# Interface edits in a minibinder against a putative low-complexity protein

The binder covered a patch of loops on a putative low-complexity protein from Pseudomonadota, where aromatic and methionine side chains lay among acidic and basic ones. The starting design, an 82-residue minibinder, met this surface with its first two helices.

Target sequence: MRFFSPLFFLSILFITNSYADDATDNPEPVLVINGCVIQPKTICQKADLRNADLRHAQLMQADLSGANLQGANLARADLRHINLTGANLQDANLLAVDAWAGFLQGANLQNASLIGANLEFARLSATNLENANLEGADLEMAMLPKAKLINANLRNTNLQETKFYNTDLYGADLTGAKIRYTIFQDAQMEKCTACPVNW

Starting design: MTKEELKEEVRAIAAKFARRFVEDEGKDAAKEDKQVGRNEFKDYMEEYMDLINEEYGGIFDKEEFVQIALDTYEKTVAEETQ

Structure prediction before any mutation:
């Protein structure tokens, strides 16, 4: 299979900019968006990826620091070890992504969907997750110092050993979350549902 | 937090990260990418130590504890990839 047929998924044509064939005898299609080659270890700092269709994208170890991914669809992408430091992911769809050990420090994930995402060992310091939906996400060992989780949905998350040092959890919902060994030092927990208010 | 309690914690973090790295990559790939995994874990521990020192007034030698964690990380990867 050398490339996706544009007509195989008529509804998918609105999702991609293009697929470029490799010049070798056994090419696999390579997605290129605004000069960013979508592949593992790519370097696309500050790339314009707004509203991009990146479903199932293979972006392990990519450097997308400072990229604009507002409204992008990254559902089920492989984001292991990705650099998204300072990236704009507002309104992005990150359903079921694998972002194990990802770098998201200072990223904007306001209103993003992270349902079922793997964020184990992720670095989320000063990340904006206001109104984000993290239902069912795995945040074990993630570090969220000074993150904003205002009104975030954390229902049924794995928060075991998660570090919420000085994290704003105002209005968040932790119903059903696993909070064994979770650190809430200096966290703001007013209006937080199922938070340990006497932490 | 005492210095000894922090040593125990950074070793536990290192072991957990190392096991997860080997599980995720598989034994052969983890051996081939050993330096990549080490560098990523080092970055994690440097941020963790910055956080700890912010909370405790900067009293822990960051390089000392990162090295303790790295020693444990490397030992654990070696054990898990035999």

All structures and outcomes described here were computed, and none was tested experimentally. Each variant was made from the best design so far and compared with it.

## Glu47Val/Glu54Arg

Predicted affinity was far lower with Glu47Val/Glu54Arg. On binder helix 2, Glu47 had formed a salt bridge with target Arg123 and lain against target Met143, while Glu54 had no lasting contact. The variant could not be placed reliably on the target. Loss of the salt bridge was a plausible cause, but the edits were not separated.

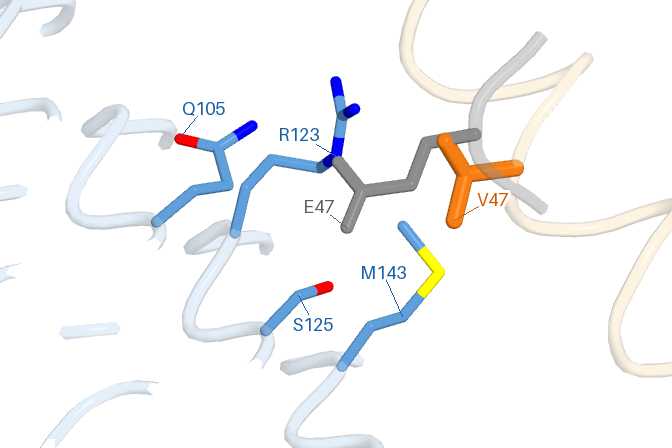
Glu47Val near target Arg123, Ser125 and Met143, with the old side chain in gray, the new one in orange and target residues in blue. Throughout, dashed lines are the polar contacts of just the one model drawn; a bond that most other predictions lack is treated as absent in the text.

## Asp24Lys

Asp24Lys, on helix 1, lowered predicted affinity. The aspartate had paired with target Arg80, despite lying near the like charge of target Asp98. Lysine reached target Trp100 and Glu120 instead, and the binder shifted. Binder Ile13 lost target Met141, and binder Lys16 lost target Phe121 and Glu140. New contacts from binder Phe17 and Arg20 apparently did not compensate.

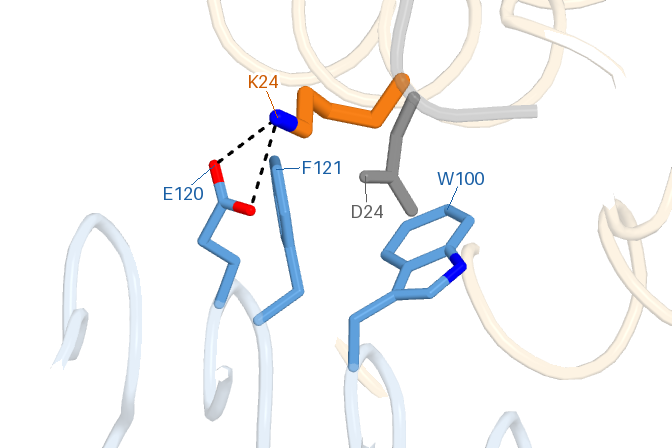
Asp24Lys near target Trp100, Glu120 and Phe121, with the old binder laid onto the new pose.

## Tyr44Ala

Tyr44Ala gave much lower predicted affinity. This helix 2 tyrosine had rested against target Phe121, Arg123 and Met143 and hydrogen-bonded to the backbone of target Met141. With alanine, no dependable binding arrangement emerged, suggesting that the large side chain anchored the helix.

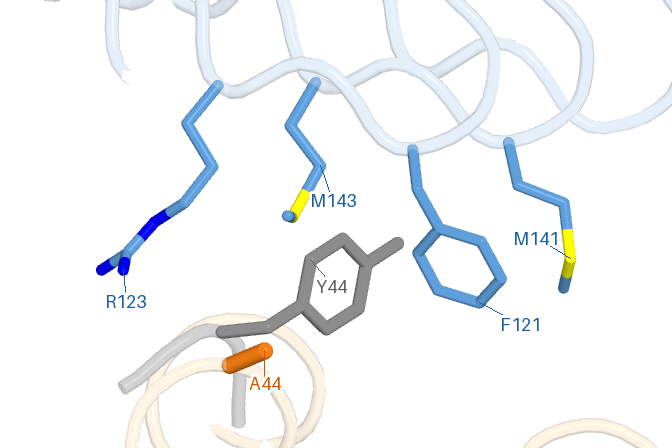
Tyr44Ala with target Phe121, Arg123, Met141 and Met143.

## Phe21Tyr/Leu51Gly

With Phe21Tyr/Leu51Gly, predicted affinity was far lower. Binder Tyr21 made fuller contact with target Trp100 than phenylalanine had, but Gly51 lost the leucine's contacts with target Pro145 and Tyr165, and the binder sat differently. Removing that hydrophobic support may have been responsible, although neither edit was tried alone.

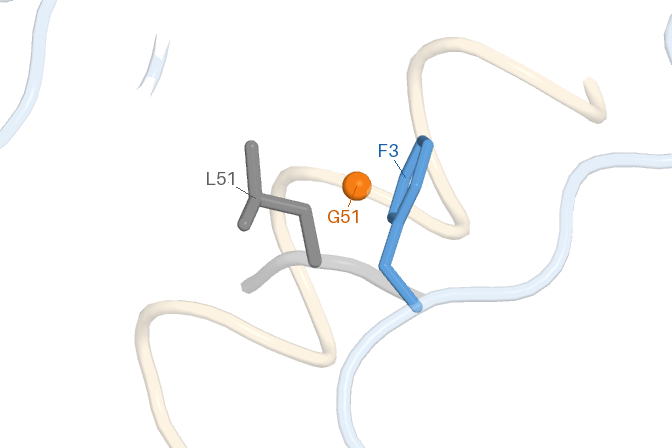
Leu51Gly and target Phe3, with the old binder laid onto the new pose.

## Arg20Pro/Tyr44Arg

Arg20Pro/Tyr44Arg sharply lowered predicted affinity, so the starting design remained the best so far. Binder Arg20 had lain along target Trp100 and paired with target Glu120, whereas the variant's placement was uncertain. Proline tends to break helices, and arginine at binder position 44 would replace an aromatic ring with a positive charge beside target Arg123. Either could have contributed.

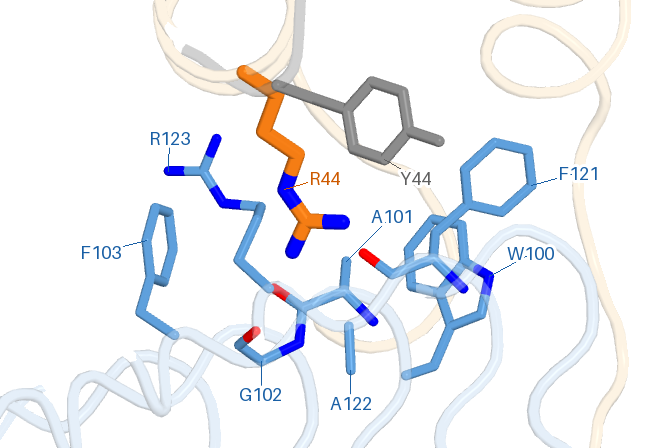
Tyr44Arg near target Trp100, Phe103, Phe121 and Arg123, with the variant laid onto the earlier design's pose.

## Asp43Gly

Predicted affinity was far higher with Asp43Gly, and the edit was carried forward. Asp43, on binder helix 2, had made a backbone hydrogen bond with target Arg123, which glycine only grazed. These contacts did not explain the gain.

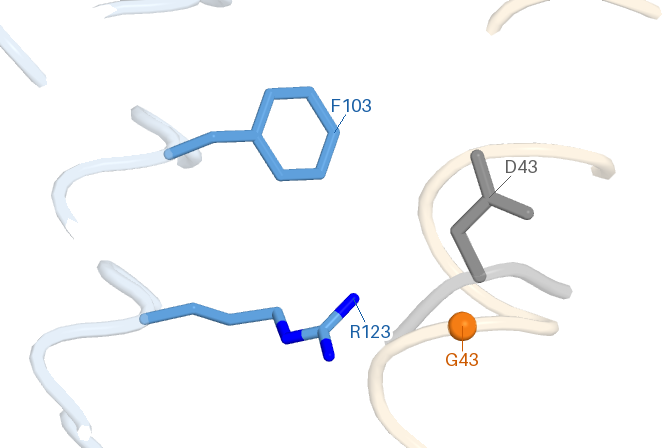
Asp43Gly with target Phe103 and Arg123.

## Glu40Val

Glu40Val gave higher predicted affinity and was also kept. The helix 2 glutamate had touched target His81 and Phe103 and hydrogen-bonded to the histidine. Valine retained both contacts without the bond, and binder Val36 gained contact with target Gln61. A compact, uncharged side chain probably suited the two rings better than a carboxylate, which is costly to shield from water.

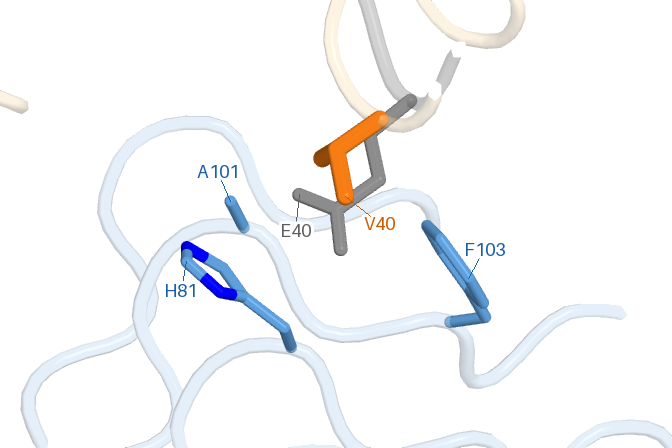
Glu40Val with target His81, Ala101 and Phe103.

## Phe17His/Arg20Trp

The helix 1 pair Phe17His/Arg20Trp had much lower predicted affinity. Binder His17 still met target Trp100 and Phe121 but lost the phenylalanine's contact with target Ala101. Binder Trp20 stayed against target Trp100 without the arginine's salt bridge to target Glu120. The smaller, more polar ring may have filled the hydrophobic site at position 17 poorly, though its effect was not isolated.

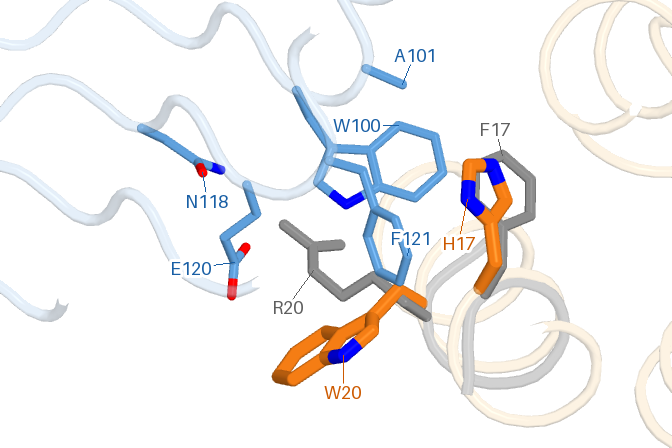
Phe17His/Arg20Trp with target Trp100, Ala101, Glu120 and Phe121.

## Glu47Phe

Glu47Phe lowered predicted affinity by a large margin. The ring spread across target Arg123, Ser125, Met143 and Pro145, but could not reproduce the glutamate's salt bridge to Arg123 or hydrogen bond to Ser125. Binder Tyr44 also lost contact with target Arg123. Consistent with the earlier variant containing Glu47Val, this suggested that charge pairing mattered more here than hydrophobic bulk.

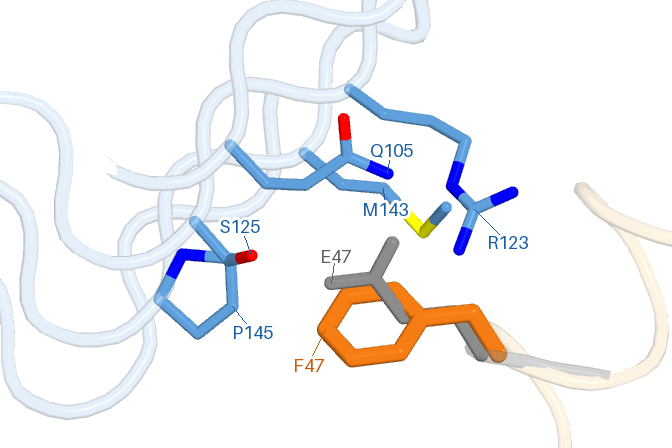
Glu47Phe with target Arg123, Ser125, Met143 and Pro145.

## Arg20Glu/Asp24Lys

Predicted affinity was higher with Arg20Glu/Asp24Lys, which became the best design so far. Binder Glu20 hydrogen-bonded to target Trp100, although it now faced a like charge in target Glu120. Binder Lys24 replaced the aspartate's likely repulsion from target Asp98 with a salt bridge and made a backbone hydrogen bond with target Arg80. Neighbors took over the former partners: binder Lys16 paired with target Glu120 in place of Glu161, and binder Glu25 with target Arg80.

Asp24Lys alone had lowered predicted affinity in the starting design, so its effect appeared to depend on context. Positions 20 and 24 lie a helical turn apart, and reversing both charges may have avoided a crowded row of positive side chains.

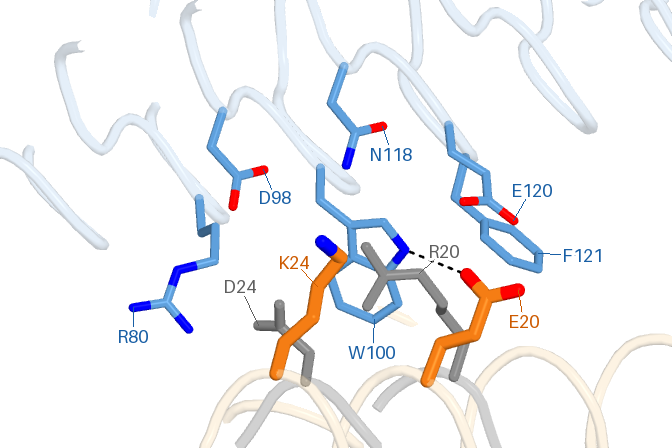
Arg20Glu/Asp24Lys with target Arg80, Asp98, Trp100 and Glu120.

## Tyr48Phe

Tyr48Phe left predicted affinity essentially unchanged and was not kept. Either ring at this helix 2 position lay against target Lys163, suggesting that the hydroxyl contributed little.

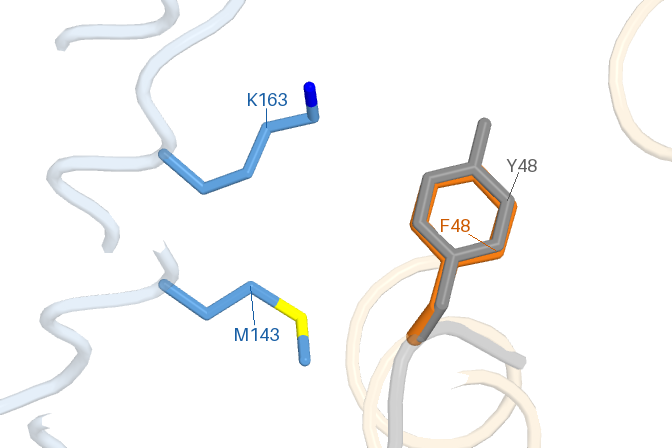
Tyr48Phe with target Met143 and Lys163.

## Glu20Phe/Phe21Asn

Glu20Phe/Phe21Asn resulted in lower predicted affinity. Binder Phe20 touched target Trp100, Glu120 and Phe121 but lacked the glutamate's hydrogen bond to Trp100. Binder Asn21 kept target Trp100 and lost target His81. Binder Lys24 also switched from target Asp98 to Glu120, its partner in the single Asp24Lys variant. The rearranged salt bridges may have been less favorable, but neither edit could be singled out.

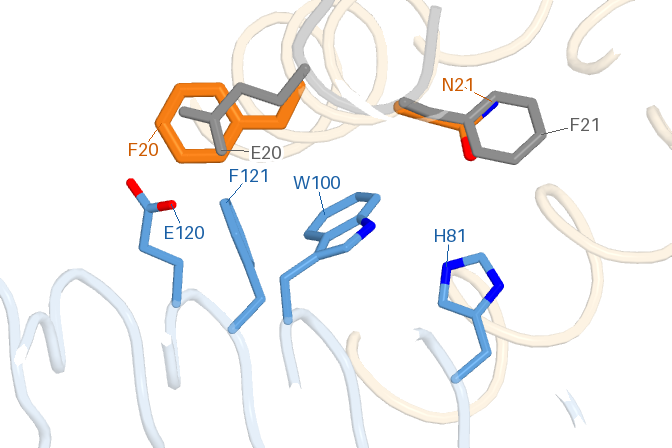
Glu20Phe/Phe21Asn with target His81, Trp100, Glu120 and Phe121.

## Val40Thr

Predicted affinity stayed about level with Val40Thr, and valine was retained. Threonine, similar in shape, kept the contacts with target His81 and Phe103 and added a hydrogen bond to the histidine. Glutamate had also bonded to that residue, so small size and neutrality seemed to matter more than the bond.

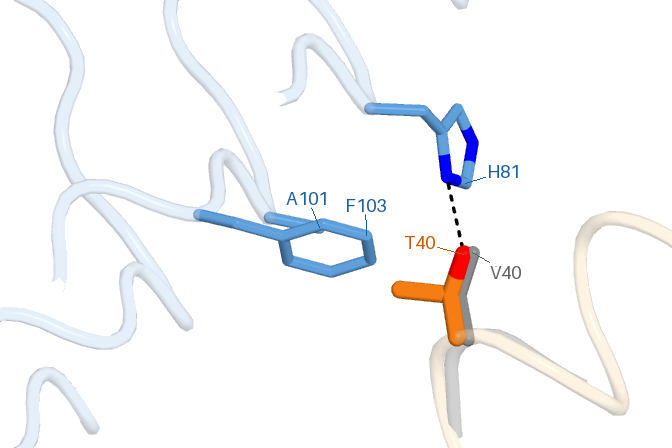
Val40Thr with target His81, Ala101 and Phe103.

## Lys16Arg/Leu51Phe

For Lys16Arg/Leu51Phe, predicted affinity was lower. Binder Lys16 had bridged target Glu120 and Glu140, whereas arginine paired with target Glu140 and Glu161 and no longer touched target Met141. Binder Phe51 kept the leucine's contacts with target Met143, Pro145 and Tyr165, but binder Glu55 lost its hydrogen bond and contact with that tyrosine. Either the altered charge pairing or crowding by the larger ring could have caused the decline.

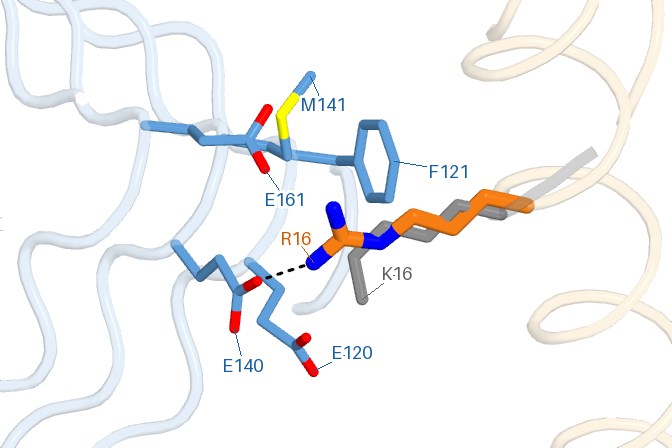
Lys16Arg with target Glu120, Phe121, Glu140, Met141 and Glu161.

## Ile13Tyr

Ile13Tyr made no appreciable difference to predicted affinity and was not adopted. The helix 1 tyrosine preserved the isoleucine's contact with target Met141 and added hydrogen bonds to target Glu161 and Lys163. Meanwhile, binder Tyr48 replaced binder Leu51 against target Met143. The new bonds may merely have substituted for bonds to water.

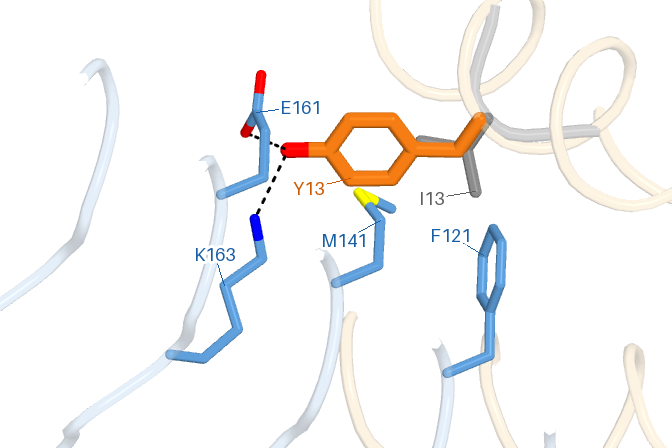
Ile13Tyr with target Met141, Glu161 and Lys163.

## Arg20Glu/Asp24Lys/Glu40Val/Asp43Gly

The best design overall carried Arg20Glu/Asp24Lys/Glu40Val/Asp43Gly. Its predicted affinity was far higher than that of the starting design, and its interface was modelled with confidence.

Final design: MTKEELKEEVRAIAAKFAREFVEKEGKDAAKEDKQVGRNVFKGYMEEYMDLINEEYGGIFDKEEFVQIALDTYEKTVAEETQ

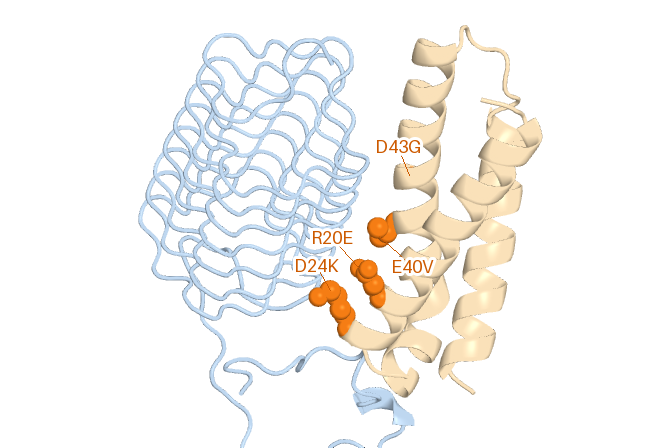
The whole complex, with the target in pale blue, the binder in pale orange and the side chains that differ from the start as orange spheres.

The predictions favored a hydrophobic center bordered by matched charges. On helix 1, this meant aromatic rings at binder positions 17 and 21 against target Trp100, and Lys16 between target Glu120 and Glu140. Binder Glu20 and Lys24 were favored as a pair, engaging target Trp100 and Asp98.

On helix 2, they favored a compact, neutral residue at position 40 against target His81 and Phe103, and glycine over aspartate at 43. They also favored a large aromatic anchor at 44 among target Phe121, Arg123 and Met143, an acid at 47 for target Arg123, and leucine at 51 against target Pro145 and Tyr165. Binder positions 13 and 48 tolerated the substitutions tried.

The edits to avoid, by these predictions, were removing the ring at binder position 44, trading the acid at 47 for a hydrophobic group, and placing lysine at 24 while arginine remained at 20. Extra contacts or hydrogen bonds did not by themselves ensure higher predicted affinity.